Substitutions in an antibody against a regulator of ribonuclease activity B domain

The starting design is an antibody Fv that sits against a largely helical face of its target, a regulator of ribonuclease activity B domain-containing protein. Every structure and binding outcome here comes from computation, not from measurement.

Target: MQTDLTQLKSIFIKMNEDGFDTKSSLKWSFYFIDTRKDKLELLFRELKDYNYVIEKFDFNKDDEWVLQVSKIDSLTPEKLHKRNIAFNELADFYDAKLYDGWDVEKL

Starting design: VH: EVQLVQSGAEVKKPGASVKVSCKASGYTLRLDRMHWVRQAPGQGLEWIGYIIPNKGRTTYRRKFQGRVTMTADTSTSTVYMELSSLRSEDTAVYYCARAAFDLDIDPHLTYWGQGTLVTVSS VL: DVQVTQSPSSLSASVGDRVTITCRSSQSVDDDPYVNSLSWYLHKPGKAPQLLIYMISNRASGVPDRFSGSGSGTDFTLTISSLQPEDFATYYCQQNYNHRFTFGQGTKVEIK

Predicted starting complex, target first:
Amino acid sequence: MQTDLTQLKSIFIKMNEDGFDTKSSLKWSFYFIDTRKDKLELLFRELKDYNYVIEKFDFNKDDEWVLQVSKIDSLTPEKLHKRNIAFNELADFYDAKLYDGWDVEKL
Amino acid sequence: EVQLVQSGAEVKKPGASVKVSCKASGYTLRLDRMHWVRQAPGQGLEWIGYIIPNKGRTTYRRKFQGRVTMTADTSTSTVYMELSSLRSEDTAVYYCARAAFDLDIDPHLTYWGQGTLVTVSS
Amino acid sequence: DVQVTQSPSSLSASVGDRVTITCRSSQSVDDDPYVNSLSWYLHKPGKAPQLLIYMISNRASGVPDRFSGSGSGTDFTLTISSLQPEDFATYYCQQNYNHRFTFGQGTKVEIK
């Protein structure tokens, strides 16, 4: 996933305008993709130690597995940017196809 | 408990090579980077590079590119640093040091080996 | 690569004194996502270096609370609030750019 701090700052401004309180705890989801389930299972074992949980783990119509993990967290643009960099490194380490991105939802 | 144990002191002539080992115990070398740092007499700490043992991926300081080779044997939890074409200014204590992977914590060197004195003299 | 400049090169102080060591980075932690938070190390002759502070202000396990770190942007400090005889050592700051490490030149602290 390509990540840009200036772009993230703009996104957080828009999120606040749309009624998200980005200073509060929110439910953050992160998505990993590969053609093999076992690579994503190993990746999740690493994330489990950081208190991530599986939200969804399904085979999609593009013949790929999608691992959605989530955590209740309070992230800033700077923290999310570092998290995106770290998740790109994690995907590379487990030879996953990509870290596909993130979303957020209200509790 | 985590320990990094390095091979013993070496005396080398100019132009030779040296290979220093660093064996990890008390943890597995999964996502970690093993760094090498040296200190020449009367000088400060100098970073050489790192290896990711399970991937064999290396990054070297530009100054050492072409003279340093780092390798790993994951079956023995051991990493190696080889420095070739030795000069007298390569006389130093060489340390291995572990940077644990963490999603939330920036890289830093938590555990250090005891150091290996390499002396290069004619 | 990120350069770091440490000062002073050496200092002498008495037991109980407050000691401050500074480190300046050539690039701000606020401006580049690959410029990581600064760390501090202690090094005594004949021993391996020891981590004191990581992520600017977090004390490593077992480090006494007289050691504190602070700073932002390009300017960082290590403070020893009440110098003890065992604090005679050389102190190094360390910056990293995407896992590429750079150490300051070191500050030798001598007890009077």

Antibody residues are marked HC for the heavy chain or LC for the light chain, and unmarked residues belong to the target. Numbering is sequential along each chain.

HC L31, HC I52, HC N54 and HC K55 gather around the target's F93. From the CDR-H3 loop, HC F101 rests on L90, and HC L103 lies against Y50 and F87. Salt bridges join HC R30 to E46, HC R33 to E89, HC K55 to D95, HC R57 to D92, HC D104 to R83 and HC D106 to K82. The light chain meets H81, K82, I85 and E89.

Problem 1. HC L103 lies against the aromatic rings of Y50 and F87. What does the substitution HC L103W do?

Solution. Predicted binding is far weaker, and the variant cannot be placed on the target with confidence. The bulky indole of tryptophan probably needs more room than this site offers.

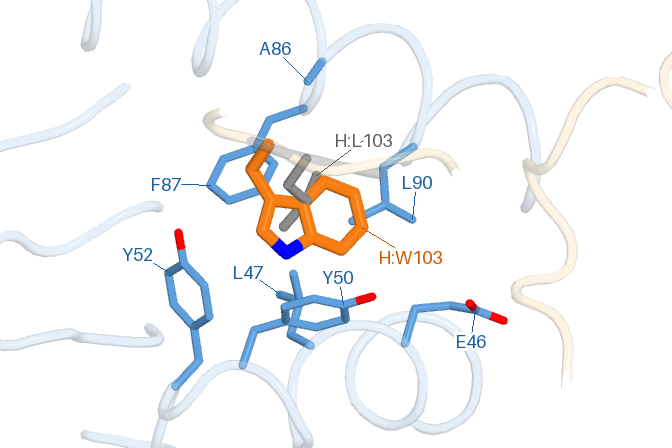
HC L103W, with the old side chain in gray, the new one in orange, and target residues including Y50, F87 and L90 in blue. In every panel, a dashed line is a polar contact in that particular model; some don't hold up in repeat predictions, and the text doesn't count them.

Problem 2. Back in the starting design, how does HC L103F fare, offering Y50 and F87 a single ring in place of leucine?

Solution. Predicted affinity falls. Phenylalanine still touches Y50 and F87 and also reaches L47, A86 and L90. Touching more is not the same as fitting better, and a rigid ring may settle here less comfortably than the smaller, branched leucine.

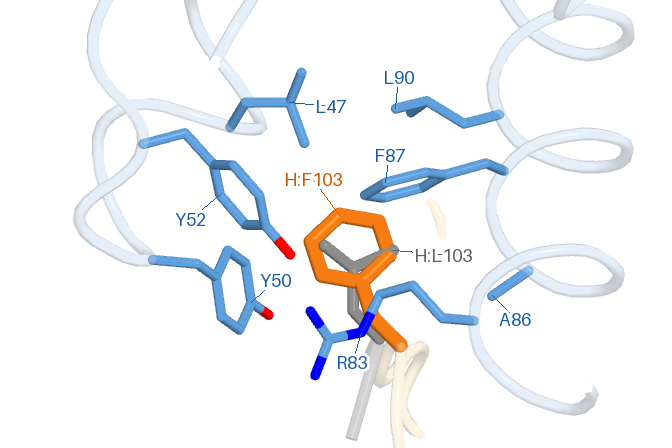
HC L103F among the target's L47, Y50, A86, F87 and L90.

Problem 3. HC D104 forms a salt bridge with R83. What follows from HC D104W?

Solution. The result is a large predicted loss, with no reliable binding arrangement. Tryptophan cannot pair its charge with arginine as aspartate does, being neutral, and its bulk may add to the difficulty.

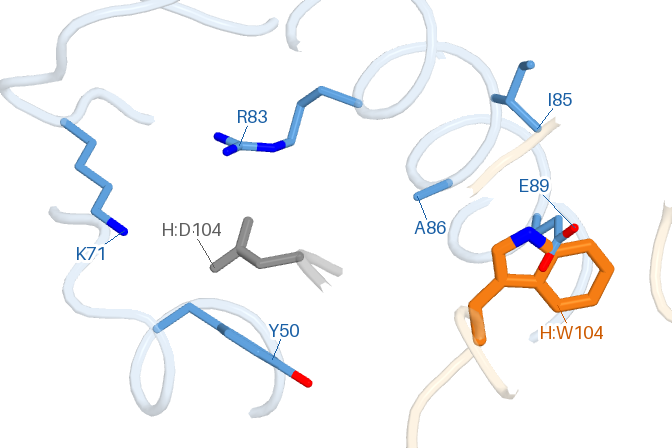
HC D104W overlaid on the earlier design's pose, near the target's Y50, R83 and A86.

Problem 4. In the same loop, HC D106 makes a salt bridge with K82. What follows from HC D106T?

Solution. Predicted binding is stronger, and this becomes the best design so far. The threonine has no lasting contact with the target, but the backbone of HC D102 now hydrogen bonds to K82, HC F101 reaches A86, and HC L31 reaches L90. LC P33 leaves H81. Releasing K82 from its salt bridge may let the loop seat itself better.

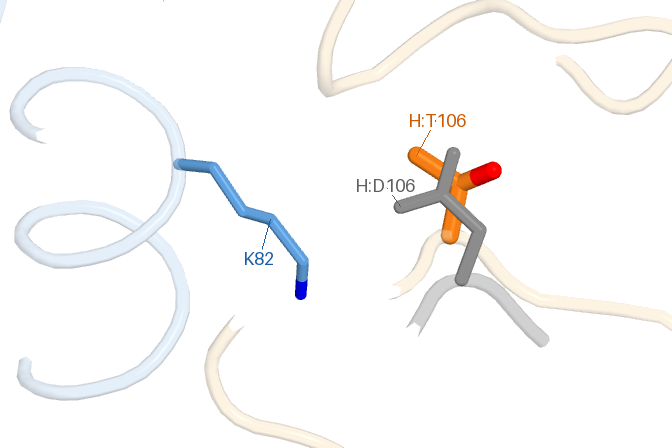
HC D106T beside the target's K82.

Problem 5. With HC D106T carried forward, HC D102 meets K82 through its backbone. How does HC D102Y affect the design?

Solution. Predicted affinity falls steeply, and the antibody's placement becomes uncertain. A backbone contact does not make a side chain dispensable. Aspartate may help shape the loop, or tyrosine may crowd its surroundings.

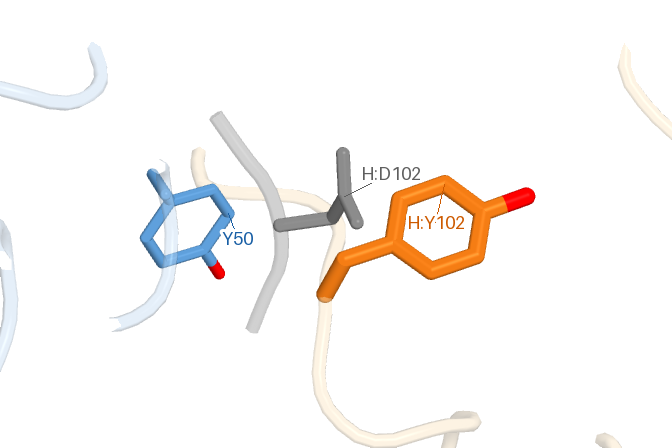
HC D102Y superimposed on the earlier design's pose, with the target's Y50.

Problem 6. HC N54, in CDR-H2, leans on F93. What happens with HC N54G?

Solution. This is a predicted gain, and the substitution joins HC D106T in the best design so far. Glycine only grazes F93, while HC R30 now lies against that ring. Removing the side chain may ease the turn of the loop or give its neighbors room to close around F93.

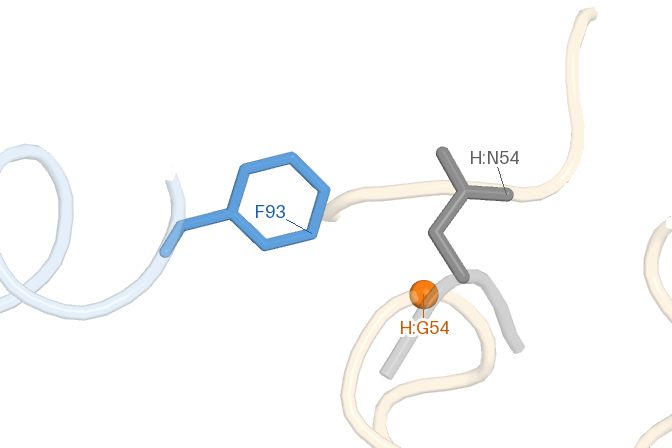
HC N54G next to the target's F93.

Problem 7. HC D104 still pairs with R83. What is the effect of HC D104N, which exchanges its carboxylate for an amide?

Solution. Predicted binding is much weaker than for the best design so far. The antibody adopts a different pose, with the asparagine against F93. Since a close match in size fares badly here, as tryptophan does, the negative charge is probably what matters.

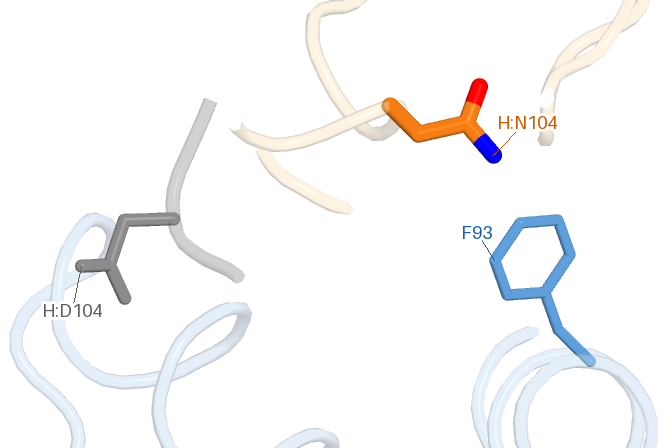
HC D104N and the target's F93, with the earlier binder overlaid on the variant's pose.

Problem 8. HC R33, in CDR-H1, forms a salt bridge with E89. Where does HC R33T leave the design?

Solution. Predicted affinity is about the same, so the arginine stays. Threonine makes no persistent contact, and LC H99 also loses its hydrogen bond to E89. These polar links may return little more than it costs to strip water from them.

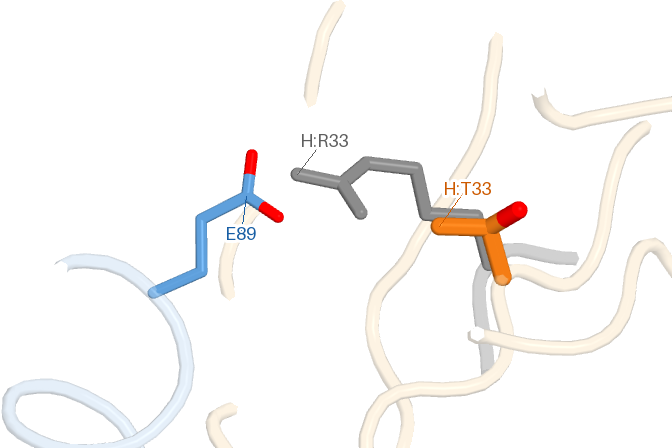
HC R33T beside the target's E89.

Problem 9. HC R30 pairs with E46, lies against F93 and hydrogen bonds to Y94. What does HC R30N do?

Solution. It brings a large predicted loss. Asparagine holds no steady contact and the pose shifts, breaking a hydrogen bond from HC K55 to the backbone of D92 and separating LC P33 from E78. The short, neutral side chain apparently lacks the reach and charge to stand in for arginine.

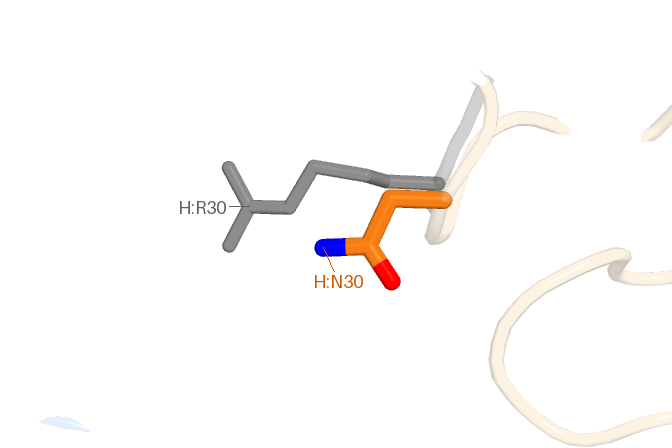
HC R30N, with the earlier binder overlaid on the variant's pose and no target residue near enough to draw.

Problem 10. Take the same arginine, with its links to E46, F93 and Y94. How does HC R30G compare with the best design so far?

Solution. Predicted binding is far weaker, and no dependable pose emerges. Together with the asparagine result, this suggests that arginine anchors the interface, its charged tip serving polar partners while its long stem covers F93.

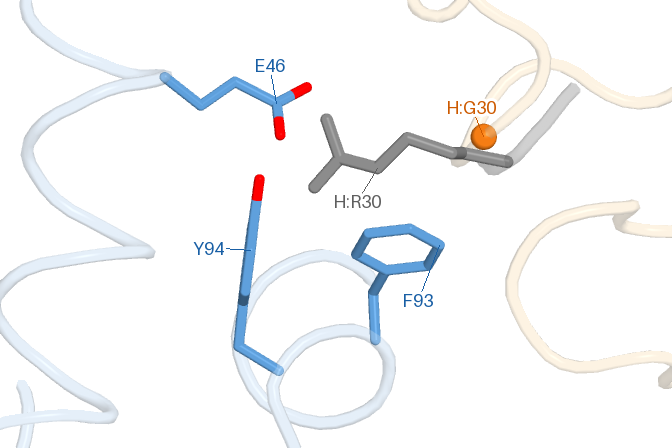
HC R30G with the target's E46, F93 and Y94.

Problem 11. HC T110, in CDR-H3, has no regular contact with the target. What comes of HC T110D?

Solution. Predicted affinity rises, and the substitution is kept alongside HC D106T and HC N54G. Aspartate makes no regular contact either, and LC Y34 loses one with K79, so the contacts do not explain the gain. An effect on loop shape or overall charge is possible.

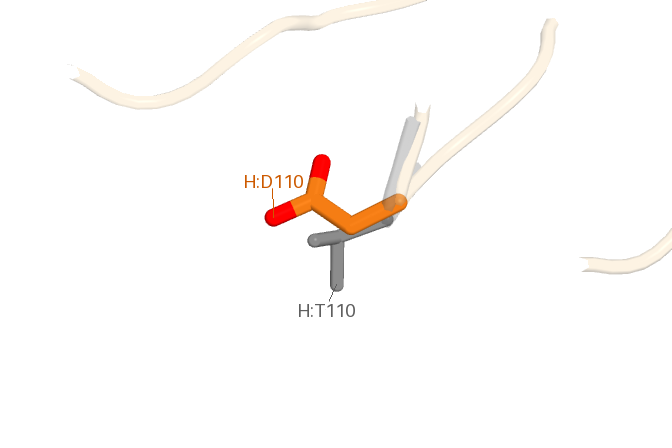
HC T110D, with no target residue close enough to be shown.

Problem 12. HC L31 sits against L90 and F93. How does the design respond to HC L31F?

Solution. Predicted binding is weaker. Phenylalanine keeps the same partners, and HC L103 picks up a contact with Y52, so no missing contact accounts for the loss. The larger, flatter side chain may simply match this surface less well.

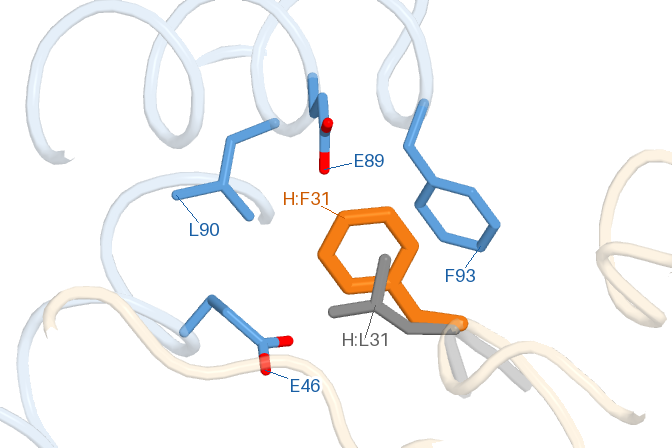
HC L31F near the target's E46, E89, L90 and F93.

Problem 13. HC F101 covers A86 and L90. What happens when HC F101V puts a different hydrophobic residue there?

Solution. Predicted affinity falls sharply, leaving no trustworthy placement on the target. Valine is short and branches close to the backbone, so it probably cannot span the stretch of helix that the ring covers.

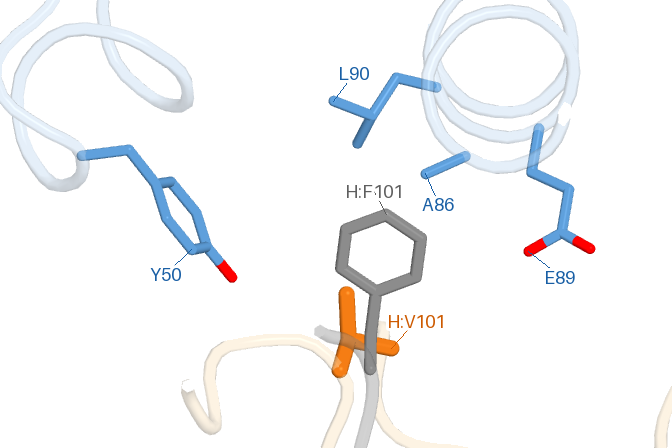
HC F101V laid over the earlier design's pose, with the target's Y50, A86, E89 and L90.

Problem 14. In the best design so far, HC L103 touches Y50, R83 and F87. What does HC L103N do?

Solution. The predicted loss is large, and the bound arrangement is left in doubt. Asparagine is near leucine in size, but its polar amide likely suits this mostly nonpolar site poorly. With the tryptophan and phenylalanine trials, this points to a need for both moderate size and hydrophobicity.

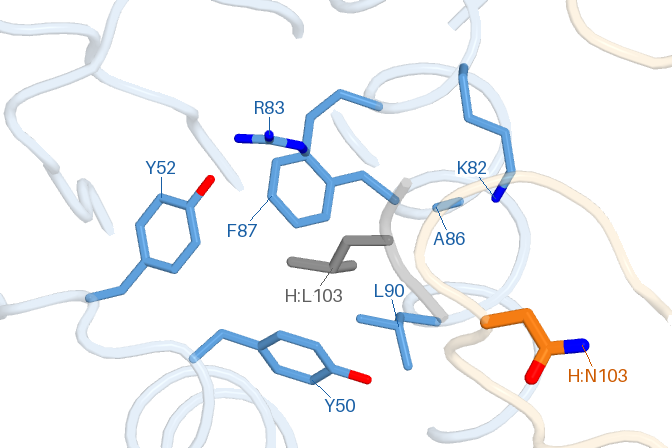
HC L103N overlaid on the earlier design's pose, among target residues including Y50, R83 and F87.

Problem 15. LC P33, in CDR-L1, now rests on the target's L5. What is the effect of LC P33V?

Solution. Predicted binding is essentially unchanged, and proline is retained. Valine only brushes L5 and E78, which suggests that close packing at this position contributes little.

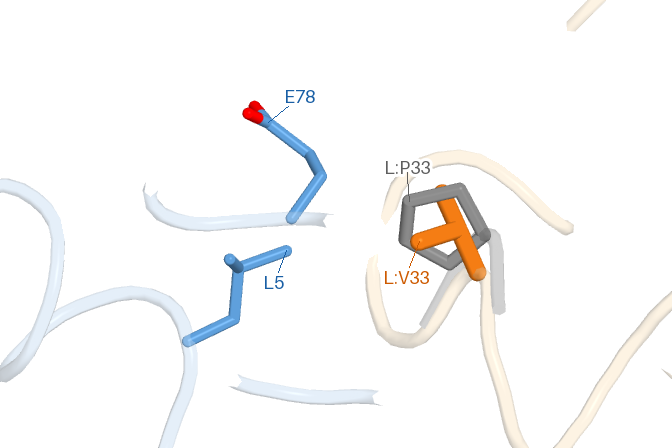
LC P33V beside the target's L5 and E78.

The best design overall is HC N54G + HC D106T + HC T110D, and its predicted binding is far stronger than that of the starting design, with a confidently modelled interface.

Final design: VH: EVQLVQSGAEVKKPGASVKVSCKASGYTLRLDRMHWVRQAPGQGLEWIGYIIPGKGRTTYRRKFQGRVTMTADTSTSTVYMELSSLRSEDTAVYYCARAAFDLDITPHLDYWGQGTLVTVSS VL: DVQVTQSPSSLSASVGDRVTITCRSSQSVDDDPYVNSLSWYLHKPGKAPQLLIYMISNRASGVPDRFSGSGSGTDFTLTISSLQPEDFATYYCQQNYNHRFTFGQGTKVEIK

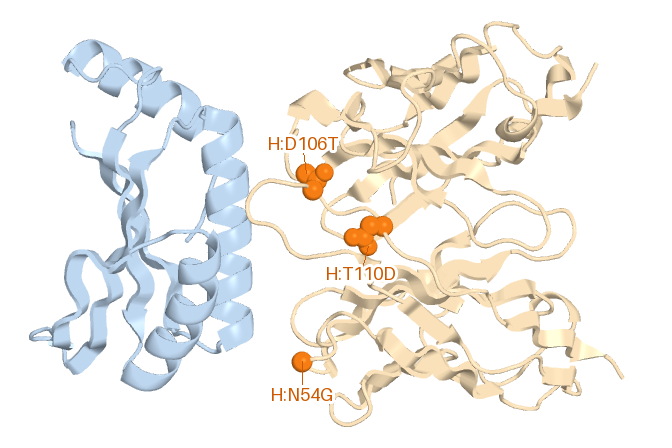
The whole final complex, with the target in pale blue, the binder in pale orange, and side chains that differ from the start as orange spheres.

Against this target, the predictions favor a closely fitted hydrophobic center: leucine at HC 103 against Y50 and F87, phenylalanine at HC 101 over A86 and L90, and leucine at HC 31 against L90 and F93. Beside it they favor arginine at HC 30, reaching E46, F93 and Y94, and aspartate at HC 104, paired with R83. Aspartate is also preferred to tyrosine at HC 102, whose backbone meets K82. HC K55 and HC R57 pair with D95 and D92, though no trial tests their worth.

Salt bridges differ in predicted value. The one from HC R33 to E89 appears dispensable, and at HC 106 threonine does better than an aspartate paired with K82. Glycine at HC 54 and aspartate at HC 110 are favored despite little or no direct contact. The predictions argue against aromatic rings in place of the central leucines, a polar residue at HC 103, a short side chain at HC 101, and giving up the charged side chains at HC 30 and HC 104.